Client: The target is the ribonuclease E inhibitor RraB from Paracoccaceae: MSDHAELKRENAKILRKLAKELDLSQPREIEFAAAFPTREQAQQAADYLNARAQSRALRATVIAAGDDFDCVLRVHMVPDLYDITDIESVLAEATDRFDGFETAWDFPG

My starting nanobody is: QVQLQESGGGLVQAGGSLRLSCAVSGISFSNADLYWYRQAPGKQRELVAIINTYGSTDYADSAKGRFTISRDNTKNTVYLQMDNLKPEDTAVYYCNAARFFREYWGQGTQVTVSS

The two are predicted to dock like this:
């Protein structure tokens, strides 16, 4: 599992670059995803996340992604450094727990 | 560090009004769902009102038509306007903020409604 402080430093760099081209004070859809070798593992990760969600709109789902399966959170939010890092950190915990890989986030489109 | 600071509680006569405030710091207020709960002595904590990030609201049956939740994202503050107060509204009122995988509680503010 990546260190929360390290994730935050990396995300701060990403957001500084994006702020040059985007108004980050506005809500945007952000996609958080991690890959799993089986649909069962991805679903276990999704169930883990959904059991811990405190927001009514937050829901993890599973999609097929080539030979792998992604656990995906699509979140409409202000792209705040601390919130992005918290979400990524919780996804990384689920990823480690259920033997996933490639935890990341991006703006879809 | 996250802080939720309630204010506006006090003693009021039945039929009166109070406005509770909860100032939130240390998190992105715009990403938080906001709640008011209350707990009367010897009773379980119960939900009173919800306002989500989009501004949509919902209320417990005991609060409908008398209480109004609102939020001001420029002041990072959630409010509970309480009208036509009854002695059974006497409780400690708690502010709660939930964002994604985290939730935070205030320390509470006492509301006492005398008959």
């Amino acid at each position: 599992m990546s260190d929360h402080a390290e994730l935050k430093r990396e995300n701060a760099k990403i957001l500084r670059k994006l702020a040059k081209e985007l108004d980050l004070s506005q809500p945007r859809e952000i996609e958080f995803a991690a890959a799993f070798p089986t649909r069962e593992q991805a679903q276990q990760a999704a169930d883990y996340l959904n059991a811990r969600a405190q927001s009514r709109a937050l829901r993890a789902t599973v999609i097929a992604a080539g030979d792998d399966f992604d656990c995906v959170l699509r979140v409409h939010m202000v792209p705040d450094l601390y919130d992005i890092t918290d979400i990524e950190s919780v996804l990384a915990e689920a990823t480690d727990r259920f033997d996933g890989f490639e935890t990341a986030w991006d703006f879809p489109g | 560090q996250v802080q939720l600071q309630e204010s506006g509680g006090g003693l009021v006569q039945a039929g009166g009004s109070l406005r509770l405030s909860c100032a939130v710091s240390g998190i992105s207020f715009s990403n938080a769902d906001l709640y008011w709960y209350r707990q009367a002595p010897g009773k379980q904590r119960e939900l009173v009102a919800i306002i989500n990030t989009y501004g949509s609201t919902d209320y417990a049956d005991s609060a409908k038509g008398r209480f109004t939740i609102s939020r001001d994202n420029t002041k990072n503050t959630v409010y509970l306007q309480m009208d036509n107060l009854k002695p059974e509204d006497t409780a400690v009122y708690y502010c709660n903020a939930a964002r994604f995988f985290r939730e935070y509680w205030g320390q509470g503010t006492q509301v006492t409604v005398s008959s």

Consultant: Every structure and change in binding here is predicted, not measured.

Client: Numbering sequentially along each chain, what about N to I at position 31 with F to M at position 101?

Consultant: In CDR1, N31 hydrogen-bonds to the target's D83 and V78 backbone. In CDR3, F101 nestles among target L49, R52, A53, L58, L73, I87 and V90. The variant is far less likely to bind, by the model, and has no reliable pose. Losing the amide, the ring or both could be responsible.

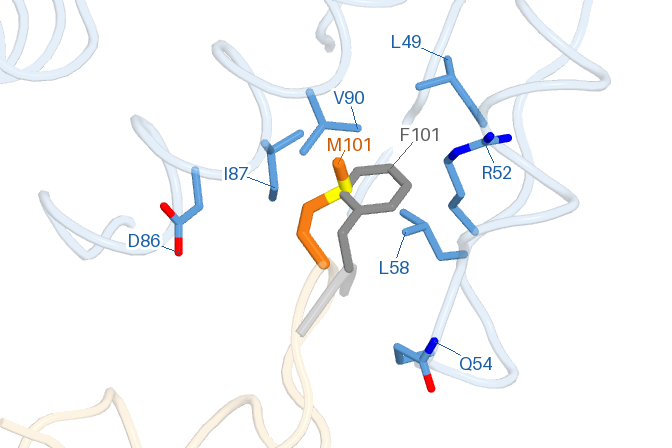
F to M at position 101, overlaid on the earlier pose near target L49, L58 and I87, with the old side chain gray, the new orange and the target blue. Each close-up shows one of several predicted models, with close polar atoms joined by dashes; the discussion ignores those that don't recur across predictions.

Client: And F to L at position 101 alone?

Consultant: This replaces the same ring in that largely hydrophobic pocket. The model makes binding less likely and cannot place the nanobody confidently. Leucine is hydrophobic too, so size and shape probably matter.

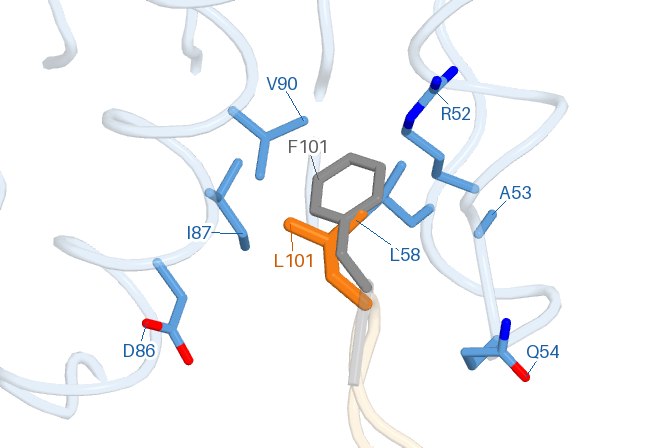
F to L at position 101, near target L58, I87 and V90.

Client: Y to H at position 35?

Consultant: This CDR1 tyrosine only grazes target Q54. The predicted chance of binding is about the same. Histidine makes no lasting contact, suggesting the tyrosine contributes little.

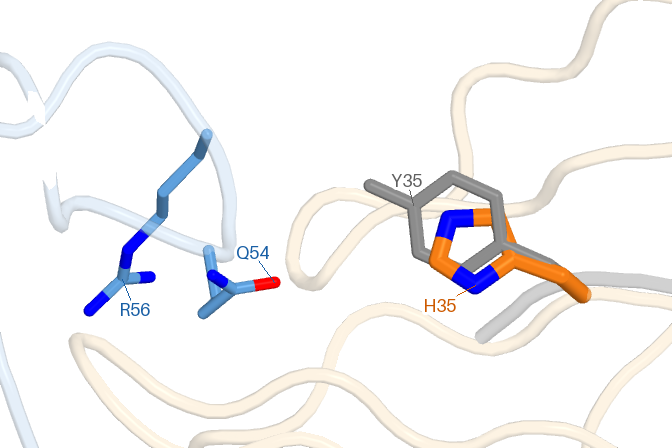
Y to H at position 35, near target Q54 and R56.

Client: S to G at position 28 with Y to Q at position 54?

Consultant: S28 in CDR1 rests against target D80, and Y54 in CDR2 against target H76. By the model, this pair is less likely to bind. The pose is uncertain; a floppier loop or the missing ring might explain the loss.

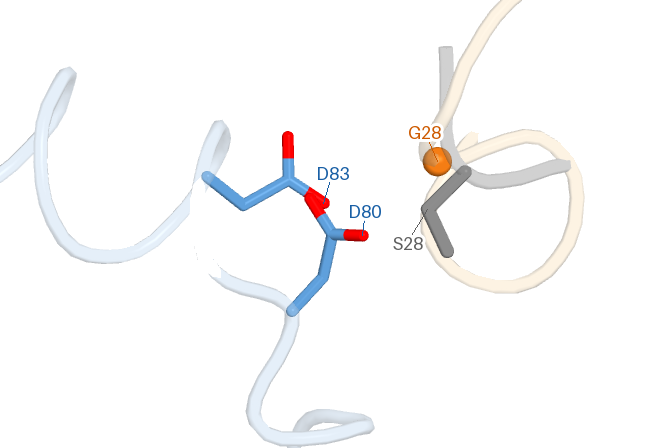
S to G at position 28, near target D80 and D83.

Client: S to T at position 28 with N to T at position 31?

Consultant: The serine touches target D80, while the asparagine bonds to target V78 and D83. Binding becomes far less likely in the model, with no dependable pose. Threonine may be too short to replace the asparagine's bonds, though neither edit is isolated.

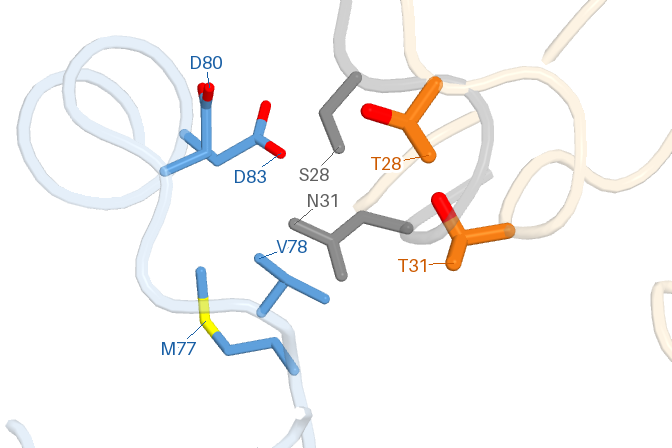
N to T at position 31 and S to T at position 28, near target V78, D80 and D83.

Client: Y to H at position 35 with I to L at position 50?

Consultant: Y35 brushes target Q54, and I50 in CDR2 has no regular partner. The model finds binding about equally likely. Neither replacement engages the target, so the starting design remains the parent sequence.

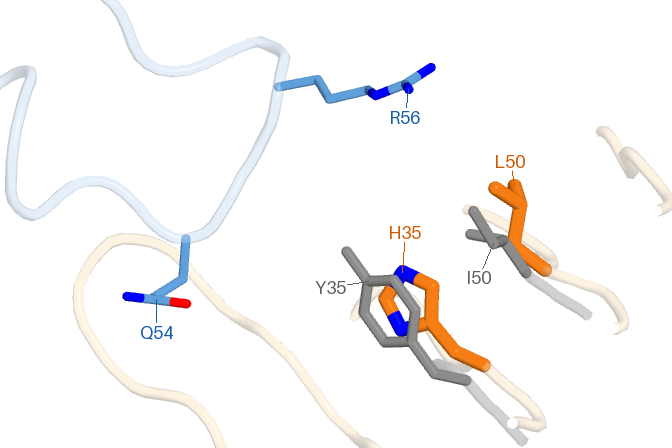
Y to H at position 35 and I to L at position 50, near target Q54 and R56.

Client: F to Y at position 101 with E to Q at position 103?

Consultant: F101 fills the pocket, and E103 in CDR3 lies against target Q54. This variant is less likely to bind, by the model, and its placement is unclear. A hydroxyl may suit the greasy pocket poorly, but the lost charge could also matter.

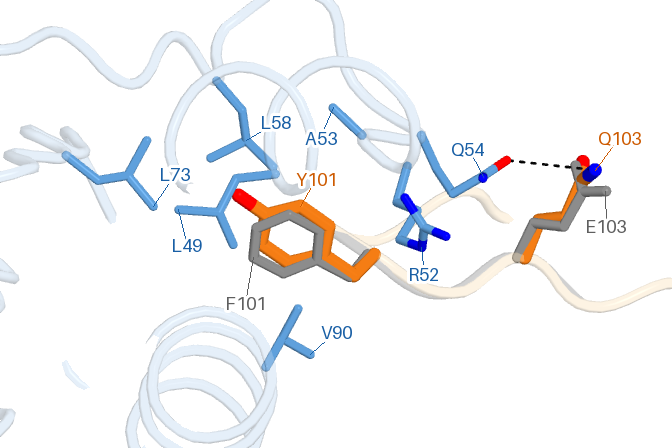
F to Y at position 101 and E to Q at position 103, near target Q54, L58 and L73.

Client: R to W at position 99?

Consultant: This CDR3 arginine forms salt bridges with D83 and D86 on a target helix. The model rates the variant more likely to bind, so it becomes the parent sequence. W99 lies against target Y82, D83 and D86 and hydrogen-bonds to D83. The binder's F100 gains a backbone hydrogen bond to target S55 while leaving L58. The salt bridges appear dispensable, and the neighbor's adjustment may help.

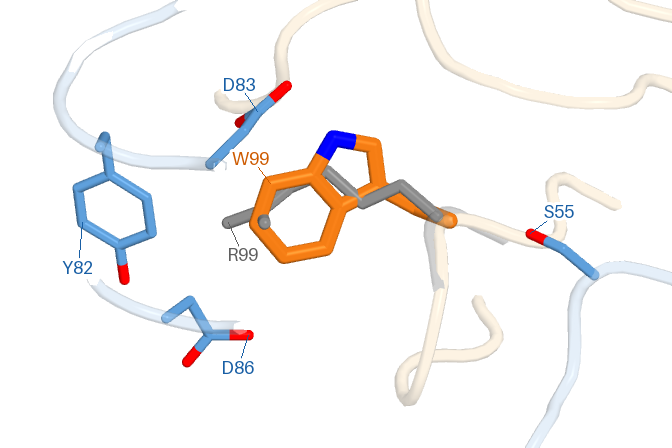
R to W at position 99, near target Y82, D83 and D86.

Client: F to I at position 100?

Consultant: This CDR3 ring contacts target V75, M77, D83 and I87, while its backbone bonds to Q54 and S55. Binding is far less likely, by the model. Isoleucine reaches target L58 but loses M77, D83 and the S55 bonds, and the binder's W99 and F101 shed contacts too. The ring probably seats the whole loop.

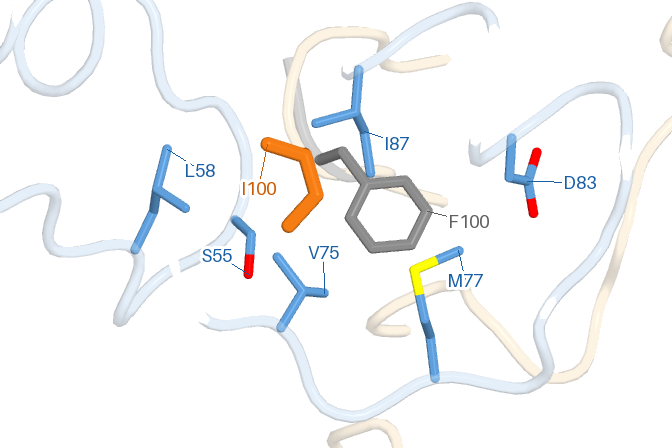
F to I at position 100, near target V75, M77 and I87.

Client: I to F at position 50 with A to L at position 98?

Consultant: I50 now skims target R56, and A98 in CDR3 sits against target Q54. Together they leave the design less likely to bind in the model. F50 finds no stable partner, L98 hardly reaches Q54, and F100 loses a bond to target S55. Added bulk at either position may shift the loop.

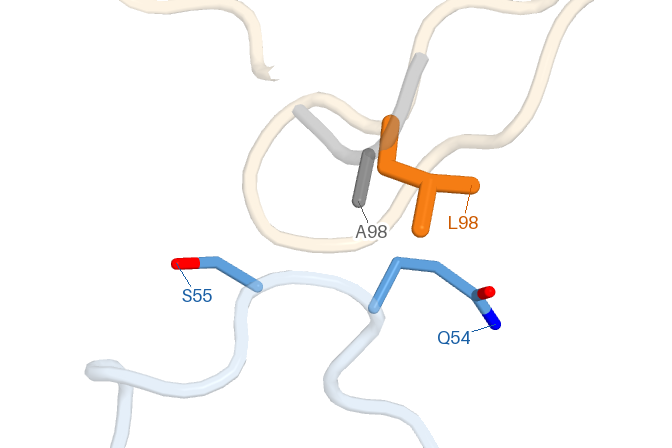
A to L at position 98, near target Q54 and S55.

Client: S to M at position 28 with Y to S at position 35?

Consultant: In this parent sequence, S28 hydrogen-bonds to target D83 and Y35 to target R56. The modelled likelihood of binding hardly moves. M28 leans on target V78 and D80, while S35 falls out of contact. Either those bonds matter little or the new packing compensates.

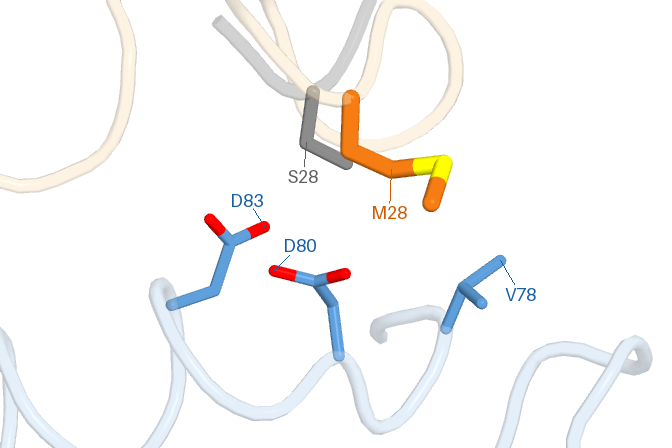
S to M at position 28, near target V78, D80 and D83.

Client: S to K at position 28 with S to D at position 56?

Consultant: S28 bonds to target D83, while the binder's S56 in CDR2 has no steady partner. The result is more likely to bind, by the model, and both edits carry forward. K28 lies along target V78 and D80, where positive charge may suit the acidic surroundings. D56 stays out of contact, but an indirect contribution remains possible.

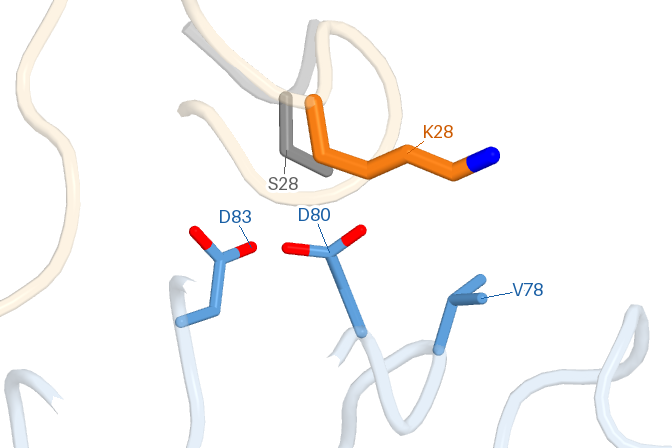
S to K at position 28, near target V78, D80 and D83.

Client: N to H at position 31 with E to R at position 103?

Consultant: N31 touches target M77 and bonds to V78 and D83; E103 meets target Q54. The model judges this far less likely to bind and settles on no pose. Histidine may misalign the hydrogen bonds, or the charge reversal may disturb CDR3.

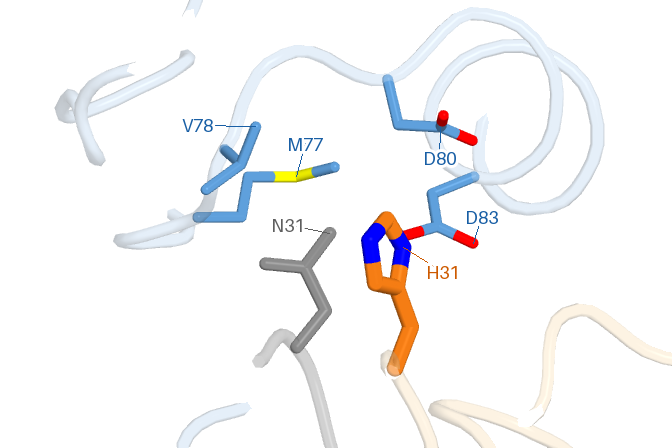
N to H at position 31, near target M77, V78 and D83.

Client: Y to E at position 35 with W to A at position 99?

Consultant: Y35 lightly touches target Q54 and R56, and W99 covers target Y82, D83 and D86. By the model, the variant is far more likely to bind, and it becomes the parent sequence. E35 forms a salt bridge with target R56, while A99 merely grazes S55. The binder's I50 now rests against R56, and its R102 against D86. The charge pairing is a plausible cause, though the edits share any credit. Position 99 apparently needs no large side chain here.

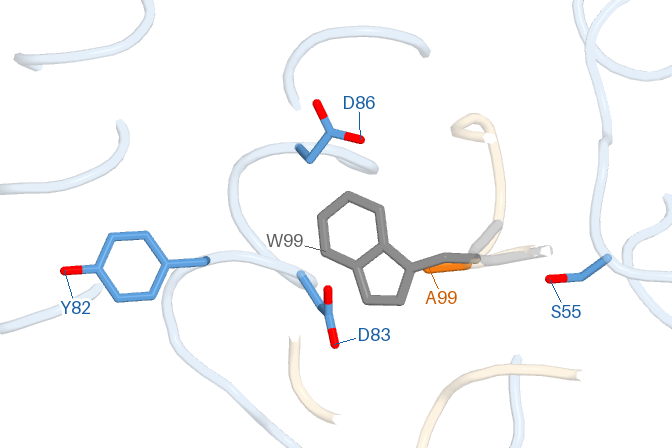
W to A at position 99, near target S55, Y82, D83 and D86.

Client: K to S at position 28 with R to D at position 102?

Consultant: K28 contacts target V78 and D80, and R102 in CDR3 forms a salt bridge with target D86. The predicted chance of binding falls sharply. S28 keeps only glancing contacts, and D102 puts negative charge beside D86. Repulsion probably contributes, although the lysine is lost too.

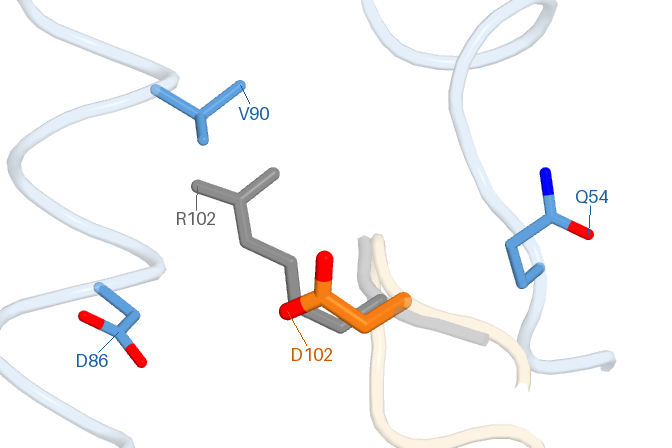
R to D at position 102, near target Q54, D86 and V90.

Client: D to G at position 33 with Y to F at position 54?

Consultant: D33 in CDR1 bonds to the backbone of target R56, and Y54 touches target H76. The model sees essentially no difference. G33 loses contact while F54 keeps H76, suggesting that neither that bond nor the hydroxyl is essential.

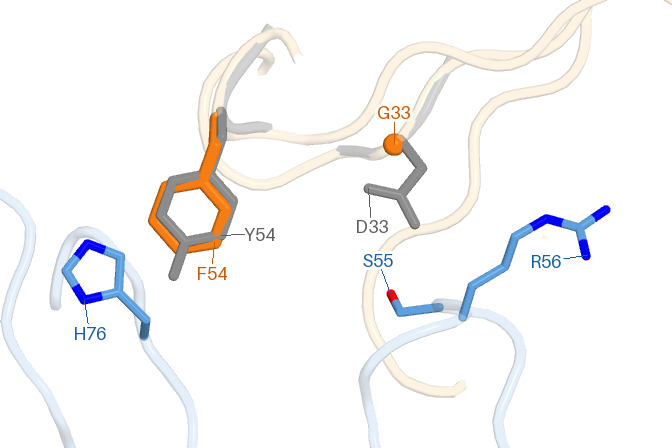
Y to F at position 54 and D to G at position 33, near target S55, R56 and H76.

Client: K to Y at position 28 with N to W at position 31?

Consultant: Both touch target V78, with N31 also bonding to D83. This combination is far less likely to bind, by the model, and yields no trustworthy pose. The large rings may crowd this surface while sacrificing the asparagine's bonds.

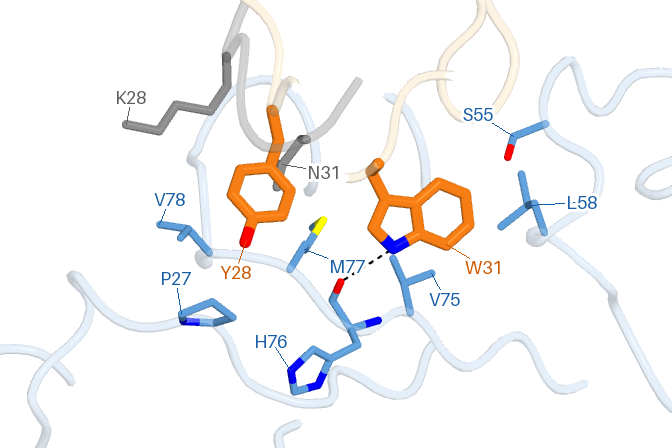
N to W at position 31 and K to Y at position 28, near target H76, M77 and V78.

Client: F to Y at position 100 with F to V at position 101?

Consultant: F100 lies against target V75, M77 and I87, and F101 occupies the neighboring pocket. Binding becomes far less likely in the model. Y100 keeps the old contacts, but V101 reaches only target D86 and V90, and E35 loses its salt bridge. The emptied pocket is the likelier cause, consistent with the leucine result.

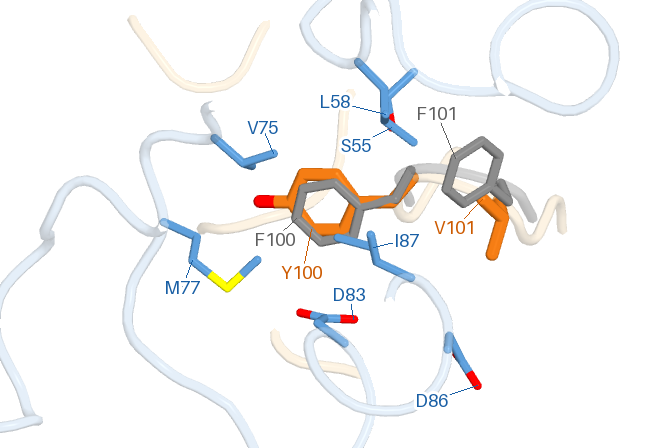
F to Y at position 100 and F to V at position 101, near target L58, M77, D86 and I87.

Client: Which design comes out best?

Consultant: The one carrying K28, E35, D56 and A99. By the model, it is far more likely to bind than the start, with a confidently predicted interface: QVQLQESGGGLVQAGGSLRLSCAVSGIKFSNADLEWYRQAPGKQRELVAIINTYGDTDYADSAKGRFTISRDNTKNTVYLQMDNLKPEDTAVYYCNAAAFFREYWGQGTQVTVSS

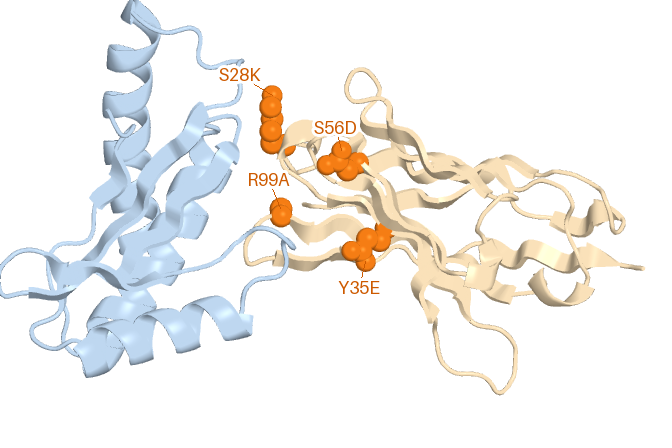
The final complex, with the target pale blue, the binder pale orange and side chains differing from the start as orange spheres.

Client: What does this target want from a binder?

Consultant: The predictions favor phenylalanines at binder positions 100 and 101, covering the target's hydrophobic surface around V75, M77, L58 and I87. They also favor N31 bonding to target V78 and D83, although it is never edited alone. Around that core, the preferred design matches charges: binder E35 with target R56, R102 with D86, and K28 near D80. Position 54 seems to suit an aromatic ring, while 33 and 99 can be small. Avoid shrinking either phenylalanine, and be wary of replacing N31, adding bulk at 50 and 98 together, or placing an acid beside target D86.